Client: The target is a KEOPS complex subunit from Thermoplasmatales archaeon SG8-52-4.

Target sequence: MKSFQNRWGEIMDFKCDIIIEFDTDEKVKNVKKSIEVDNFDFVTLKVIGKKLEAHIKAKSISSLLHTLDDYLACISIASNIVD

Starting antibody Fv, each chain numbered sequentially: VH: QVQLVQSGAEVKKPGSSVKVSCKASGGTFSYLSISWVRQAPGQGLEWMGWINRRTGNANYAQKFQGRVIITADESSNTAYMELNSLKSEDTAVYYCAKDMPYRRGGILIIGAGAMDIWGQGTMVTVSS VL: DIVLTQTPLSLPVSLGDQASISCRSSQSLQGYSIYISRHWYLQKPGQSPKLLIYKVSNRFSGVPDRFSGSGSGTDFTLKISRVEAEDLGVYFCSQSLLPILTTFGAGTKLELK

Here is the predicted structure of the unmutated complex.
């Protein structure tokens, strides 16, 4: 019986929630705009005040860490441009 | 002072399910991740999974994938761990614990981390 | 995937002794070490575990300075400079692959000779 229970195992999704706080609302807006051009299907961006929230999911731990690394690198580059 | 208070001990039959609650009180919970950890009698600690209370996002240890469901009700400051298809090997004390967020500069990562505040534990006994 | 090997499993001591507990990680994710954090917990009989050391060497609030943590590469160590009666119990090392999962070592029982 490959039923409801196997659905979770077959999805095998891993999730990561990060919050990045910036000094100003302007920095947050500029950083989000800069990195949206590299938008990934598995990444959701949200701005709340001075904070950028990123919600990442992946099918493996390795993919999640790779995406996290790339995303933090992109944010670091974008932050330097705005500074 | 933040405290985590768990539901009372339970006795279950094999094949059934259990749902343990973990209520947070006495403080402010910003960016909270709650982990669940179990300990069989005389054994070590075994991490089961975590939940982000605000978003409902959860990750599970591979061993429990498909059997464990971790949820949260932010309005009542309560997290829940449900373990299905119970076996005698699931007899254990089940703990909830607050994960410390990982902060590096202006970056805050929410999820599994050091567990700074622990609930009192809930004994679940699975026997026929 | 990740295994923590904790040694020794039992550590008999006299009060006032120095104690050292080691933990070694079998991590398989080269290049992602910045997402690895390592911790120590004490569980006294009949109690929930309590955080002692987080991120290798940081003492948690209220932890006496006779507890210290250190680490290099995949190895990390907890030291107690002078064991007191309140220090008896089971010590667990742990590693978090942030923010995905946590792993525990098997535990070390610190007990009187």
């Amino acid at each position: 019986m490959k039923s409801f229970q196997n659905r979770w195992g077959e999805i095998m999704d891993f999730k990561c929630d990060i919050i990045i706080e910036f000094d100003t609302d302007e920095k947050v807006k500029n950083v989000k705009k800069s990195i949206e051009v590299d938008n990934f299907d598995f990444v959701t961006l949200k701005v709340i005040g001075k904070k950028l929230e990123a919600h990442i999911k992946a099918k493996s731990i390795s993919s999640l860490l790779h995406t996290l690394d790339d995303y933090l690198a992109c944010i670091s580059i974008a932050s330097n441009i705005v500074d | 002072q933040v405290q985590l208070v768990q539901s009372g001990a339970e006795v279950k039959k094999p094949g059934s399910s259990v749902k343990v609650s973990c209520k947070a009180s006495g403080g402010t919970f910003s960016y909270l991740s709650i982990s669940w950890v179990r300990q069989a009698p005389g054994q070590g600690l075994e991490w089961m999974g975590w939940i982000n209370r605000r978003t409902g996002n959860a990750n599970y240890a591979q061993k429990f994938q498909g059997r464990v469901i971790i949820t949260a009700d932010e309005s009542s400051n309560t997290a829940y761990m449900e373990l299905n298809s119970l076996k005698s090997e699931d007899t254990a004390v089940y703990y909830c614990a607050k994960d410390m967020p990982y902060r590096r500069g202006g970056i805050l990562i929410i999820g599994a981390g050091a567990m700074d505040i622990w609930g009192q534990g809930t004994m679940v006994t699975v026997s026929s | 995937d990740i295994v923590l090997t904790q040694t020794p499993l039992s550590l008999p001591v006299s009060l006032g002794d120095q104690a050292s507990i080691s933990c070694r990680s079998s991590q398989s994710l080269q290049g992602y070490s910045i997402y690895i954090s390592r911790h120590w917990y004490l569980q006294k009989p009949g109690q929930s575990p309590k955080l002692l050391i987080y991120k290798v060497s940081n003492r948690f609030s209220g932890v006496p300075d006779r507890f210290s943590g250190s680490g290099s590469g995949t190895d990390f160590t907890l030291k107690i400079s002078r064991v007191e009666a309140e220090d008896l119990g089971v010590y667990f090392c742990s590693q978090s692959l942030l923010p995905i999962l946590t792993t525990f070592g098997a535990g070390t029982k610190l007990e009187l000779k």

Consultant: Every structure and binding verdict here comes from prediction, not measurement.

Client: After VH Arg54 to Leu, Thr55 to Lys and Gly106 to Phe, how well does it bind?

Consultant: Probably less well than before. VH Arg54's salt bridge to target Glu53 goes, as does VH Thr55's hydrogen bond to target Asp17. VH Phe106 rests against target Ile20 but lacks glycine's backbone bond to target Glu21, and VH Tyr31 lets go of target Ile19 and Lys51. The polar losses plausibly outweigh the new packing, and the starting design remains the parent.

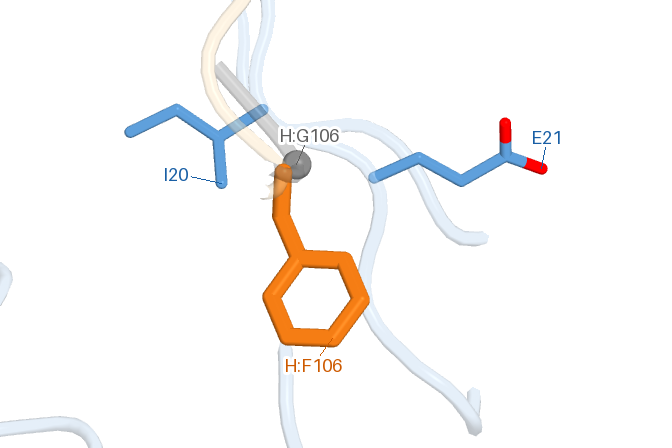
VH Gly106 to Phe near target Ile20 and Glu21, with the old side chain gray, the new one orange and target residues blue. Each close-up shows one of several predicted models, with close polar atoms joined by dashes; some don't hold up in repeat predictions, and the text doesn't count them.

Client: Briefly: VL Pro99 to Ala and binding?

Consultant: No appreciable predicted effect, so the parent stays. Proline sits against target Cys16, whereas alanine only grazes target Lys15, and VH Thr55's bond to target Asp17 drops away. The proline ring seems dispensable.

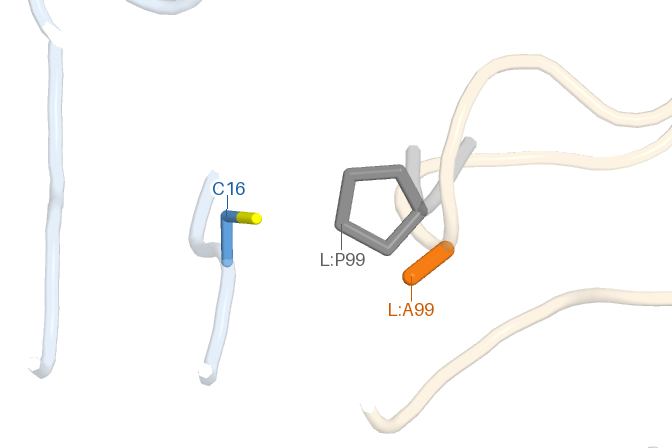
VL Pro99 to Ala beside target Cys16.

Client: True or false: VH Arg54 to Lys, with VL Tyr35 to Val and Pro99 to Leu, would boost affinity.

Consultant: False; predicted affinity falls sharply. No reliable pose emerges, so the new contacts are unknown. In the parent, VL Tyr35 lies against the target's helical Leu65, Leu68 and Asp69 and hydrogen-bonds to that aspartate. Valine has neither the reach nor the hydroxyl, though disturbing the contacts at the other mutated positions could also matter.

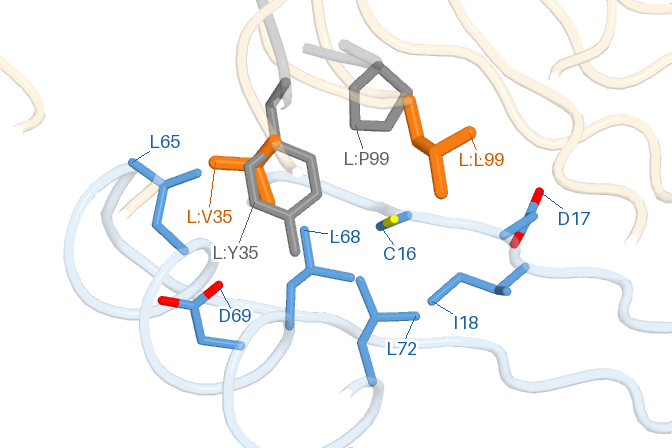
VL Tyr35 to Val and Pro99 to Leu, with target Cys16, Leu65, Leu68 and Asp69.

Client: How does VH Asn57 to Thr affect the thermodynamic favourability of binding?

Consultant: It is predicted to go up, and this becomes the parent. In CDR-H2, threonine keeps asparagine's packing against target Lys15 and Asp17 and its hydrogen bond to Asp17, while adding packing and a hydrogen bond with target His55. Its hydroxyl and methyl groups apparently suit these polar strand residues.

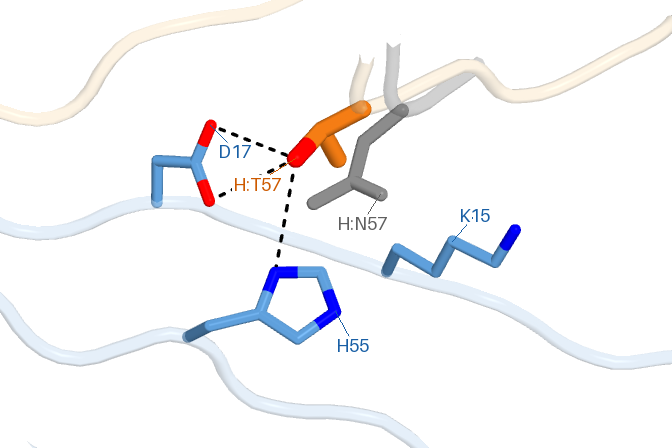
VH Asn57 to Thr among target Lys15, Asp17 and His55.

Client: Estimate whether VH Tyr31 to His, Thr57 to Asp and Asn59 to Arg improve, impair or maintain binding.

Consultant: They likely impair it greatly, leaving no trustworthy pose. The parent uses VH Tyr31 to reach target Ile19 and Lys51, and VH Asn59 to bond to target Lys15's backbone. VH Asp57 would put a negative charge beside target Asp17, a plausible problem that this round cannot isolate.

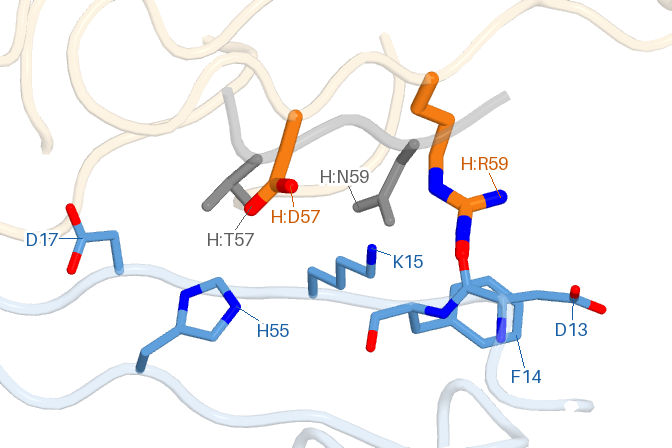
VH Thr57 to Asp and Asn59 to Arg, with target Lys15, Asp17 and His55.

Client: After VH Asn52 to His, how well does the antibody bind?

Consultant: Probably less well than the parent. Asparagine hydrogen-bonds to target Asp17, while histidine merely leans on it, and VH Ile107 loses contact with target Leu72. The inference is that the small amide meets the carboxylate at a geometry the larger ring cannot match.

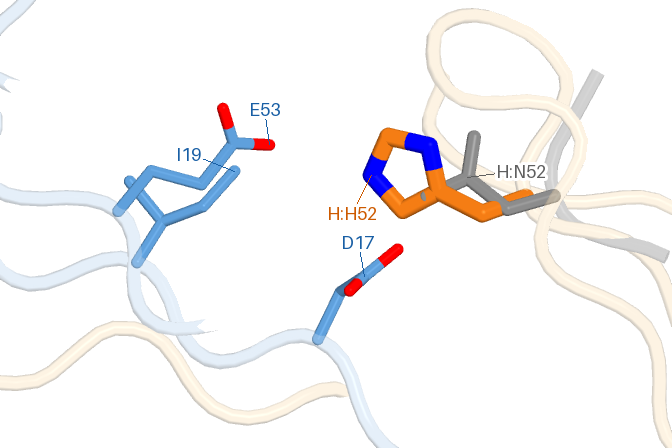
VH Asn52 to His near target Asp17, Ile19 and Glu53.

Client: Briefly: VH Gly106 to Pro, plus VL Pro99 to Ala and Ile100 to Val, and binding?

Consultant: They improve it in the prediction, and all carry forward. VH Pro106 makes a backbone hydrogen bond with target Glu21, which the parent's glycine only brushes. VL Ala99 gives up target Cys16, and VL Val100 keeps target Phe14 but loses Ile61, Leu64 and Leu65. Proline may steady CDR-H3, but although the alanine looked neutral alone, the credit cannot be assigned.

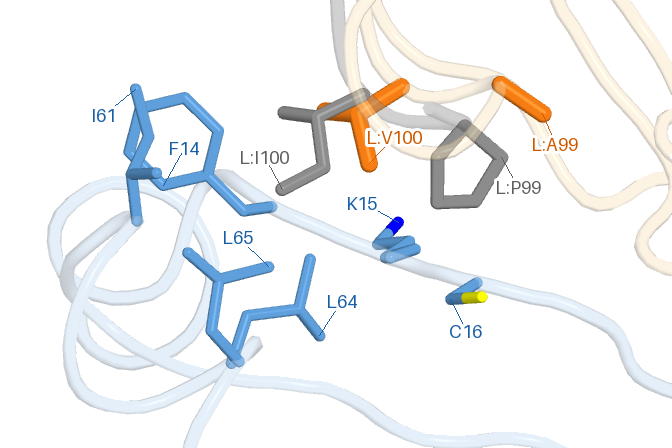
VL Ile100 to Val and Pro99 to Ala, with target Phe14, Cys16, Ile61, Leu64 and Leu65.

Client: True or false: VH Thr55 to Glu would boost affinity.

Consultant: False; predicted affinity stays about level, and the mutation is not kept. The hydrogen bond to target Asp17 disappears and glutamate sits near the like-charged target Glu53, while VL Leu97 gains contact with target Leu65. That gain may compensate, or the position may simply be tolerant.

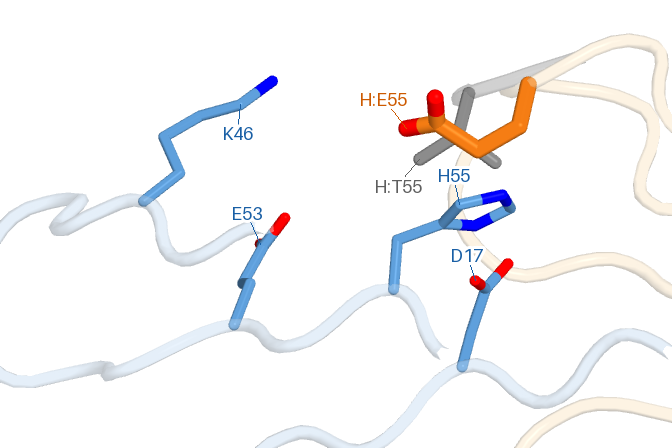
VH Thr55 to Glu near target Asp17, Lys46, Glu53 and His55.

Client: How is the favourability of binding affected by VH Asn52 to His and Ala58 to Thr, with VL Phe60 to Tyr?

Consultant: It goes down, as modelled. VH His52 again touches target Asp17 without the hydrogen bond, and VH Ile110 loses its packing with target Ile19, although VL Leu97 picks up target Leu65. Before and after, VH position 58 only skims target Lys15 and VL position 60 makes no lasting contact. Given its result alone, histidine is the likeliest cause.

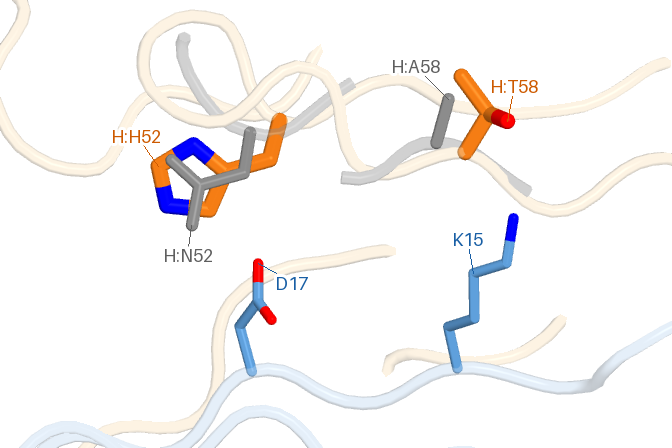
VH Asn52 to His and Ala58 to Thr beside target Lys15 and Asp17.

Client: Estimate the effect on binding of VH Phe29 to Ser, with VL Ile34 to Ala and Leu101 to Phe.

Consultant: They likely improve it, giving a new parent. VL Phe101 settles against target Ile61, which leucine hardly reached. Elsewhere, VL Leu97 and Leu98 engage target Leu65 and Cys16 respectively, and VH Ala58's backbone bonds to target Lys15. The ring may fill out this hydrophobic patch. The other mutated positions have no persistent target contact either way, but could help indirectly.

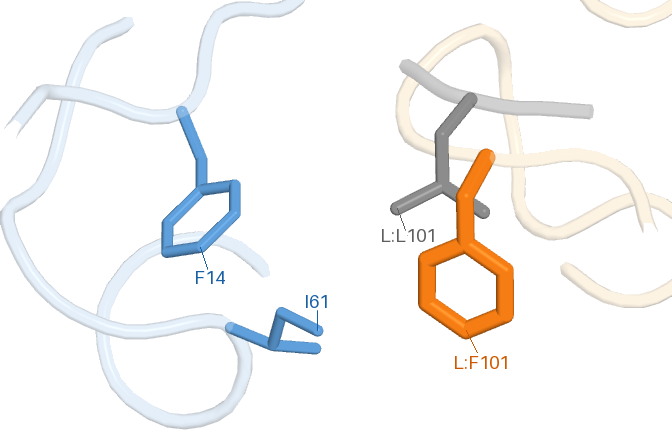
VL Leu101 to Phe with target Phe14 and Ile61.

Client: After VH Asn52 to His, VH Ala58 to Thr and VL Phe60 to Tyr on this parent, how well does it bind?

Consultant: Probably far less well. VH His52 scarcely reaches target Asp17, VH Thr58 loses the backbone bond to target Lys15, and VL Leu97 and Leu98 release target Leu65 and Cys16. VL Tyr60 stays uninvolved. The same mutations may cost more here because this parent has more to lose.

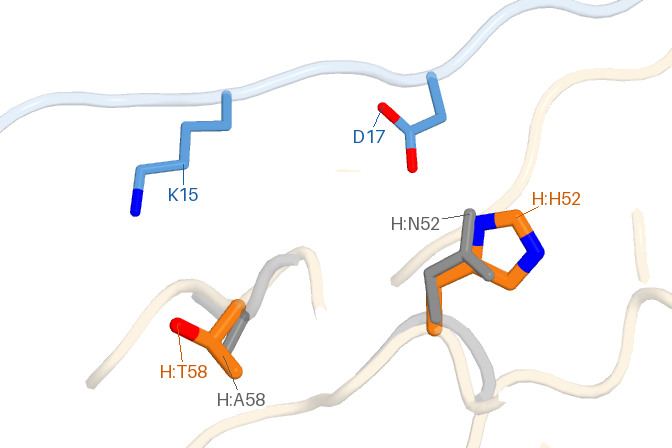
VH Asn52 to His and Ala58 to Thr, with target Lys15 and Asp17.

Client: Briefly: VH Arg54 to Ser and Leu108 to Asp, plus VL Tyr32 to Ala, and binding?

Consultant: A large predicted impairment. VH Ser54 offers no salt bridge to target Glu53. VH Asp108 retains the backbone bond with target Ile19 but not leucine's packing, and VL Ala32 keeps little of tyrosine's contact with target Leu65. Packing elsewhere with target Cys16, His55 and Leu65 also recedes. A charge beside isoleucine looks unsuitable, but any of these losses could contribute.

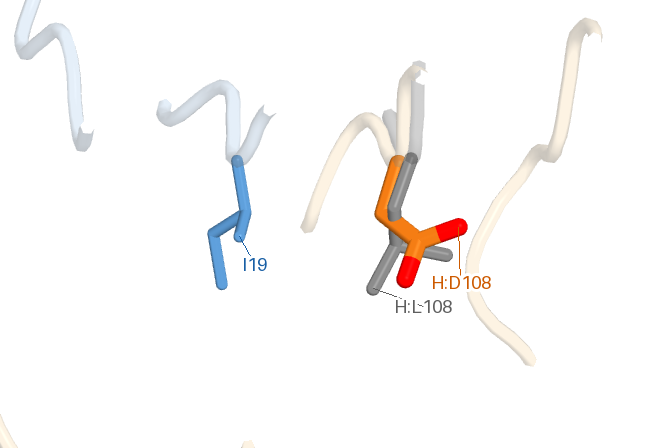
VH Leu108 to Asp beside target Ile19.

Client: True or false: VH Thr57 to Asp, Asn59 to Gln and Pro106 to Asn would boost affinity.

Consultant: False; affinity is expected to go down. The pose shifts, and VH Asp57 faces target Asp17 with a like charge instead of a hydrogen bond, also losing target His55. VH Thr55 and VL Leu98 lose their contacts too. VH Gln59 still bonds to target Lys15's backbone and VH Asn106 bonds to target Glu21, so repulsion is a reasonable, unproven explanation.

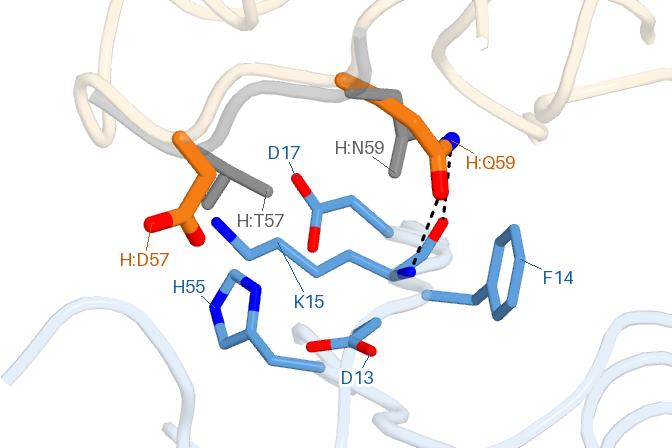
VH Thr57 to Asp and Asn59 to Gln, with target Lys15, Asp17 and His55.

Client: What happens to the thermodynamic favourability of binding with VH Arg54 to Pro, Leu108 to His and Ile110 to Ala?

Consultant: It drops steeply in the prediction. The salt bridge to target Glu53 vanishes. VH His108 and Ala110 keep their backbone bonds to target Ile19 and Asp17, but their side chains no longer pack there, while contacts elsewhere show both gains and losses. This suggests that backbone pairing needs hydrophobic support, although VH Pro54 may share the blame.

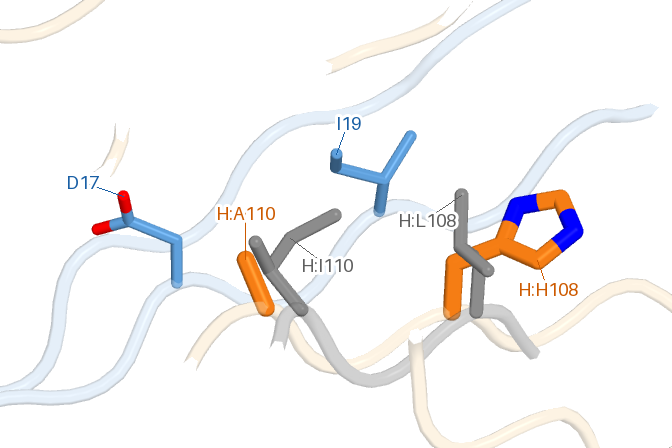
VH Leu108 to His and Ile110 to Ala alongside target Asp17 and Ile19.

Client: Estimate whether VH Thr57 to Val and Leu108 to Lys, with VL Leu98 to Arg, improve, impair or maintain binding.

Consultant: They likely impair it severely. The antibody adopts a different pose: VH Val57 meets target Asn30, Ile81 and Val82, VH Lys108 forms a salt bridge with target Glu36, and VL Arg98 touches target Ile77. Removing the hydroxyl that served target Asp17, and placing charges where leucines covered target Ile19, Cys16 and Leu68, plausibly spoils the original fit.

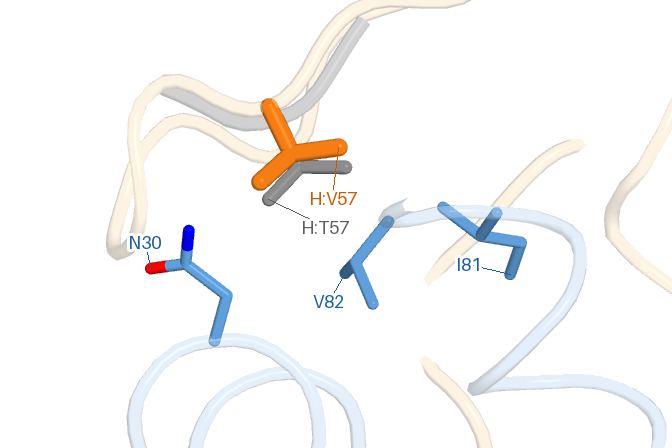
VH Thr57 to Val near target Asn30, Ile81 and Val82, with the old binder laid onto the new pose.

Client: Which design is best overall?

Consultant: The one from round ten, with a confidently modelled interface and far better predicted binding than the start. It carries VH Phe29 to Ser, Asn57 to Thr and Gly106 to Pro, and VL Ile34 to Ala, Pro99 to Ala, Ile100 to Val and Leu101 to Phe.

Final sequence: VH: QVQLVQSGAEVKKPGSSVKVSCKASGGTSSYLSISWVRQAPGQGLEWMGWINRRTGTANYAQKFQGRVIITADESSNTAYMELNSLKSEDTAVYYCAKDMPYRRGPILIIGAGAMDIWGQGTMVTVSS VL: DIVLTQTPLSLPVSLGDQASISCRSSQSLQGYSAYISRHWYLQKPGQSPKLLIYKVSNRFSGVPDRFSGSGSGTDFTLKISRVEAEDLGVYFCSQSLLAVFTTFGAGTKLELK

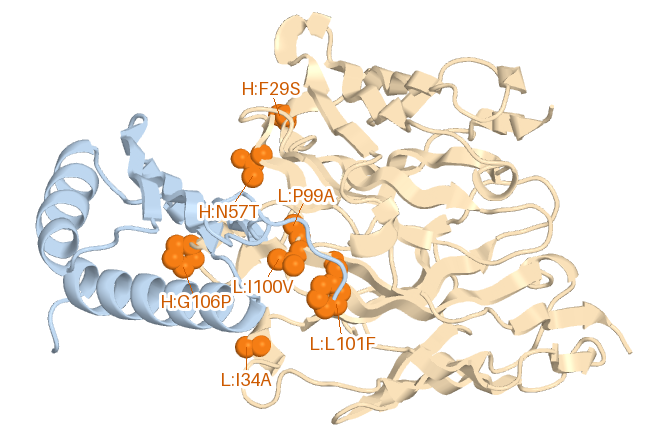
The whole final complex, with the target pale blue, the binder pale orange and side chains that differ from the start as orange spheres.

Client: What does this target want from a binder?

Consultant: The predictions favor small, neutral hydrogen-bonding side chains around target Asp17, most clearly VH Asn52 and Thr57, with VH Arg54 paired to target Glu53. Along the target strand, they favor backbone pairing supported by aliphatic VH Leu108 and Ile110 over target Ile19, with VH Ile107 against target Ile20 and Leu72.

Across target Phe14, Cys16 and the helical Ile61, Leu65 and Leu68, they favor hydrophobic cover from VL Tyr32, Tyr35, Leu97, Leu98, Val100 and Phe101, with VL Tyr35 also bonding to target Asp69.

They tolerate VH Glu55 and VL Ala99, but disfavor VH His52. On the weaker evidence of combined mutations, they also argue against aspartate at VH position 57, replacing VH Arg54, shrinking the contacting VL tyrosines, and putting charges on the hydrophobic contacts.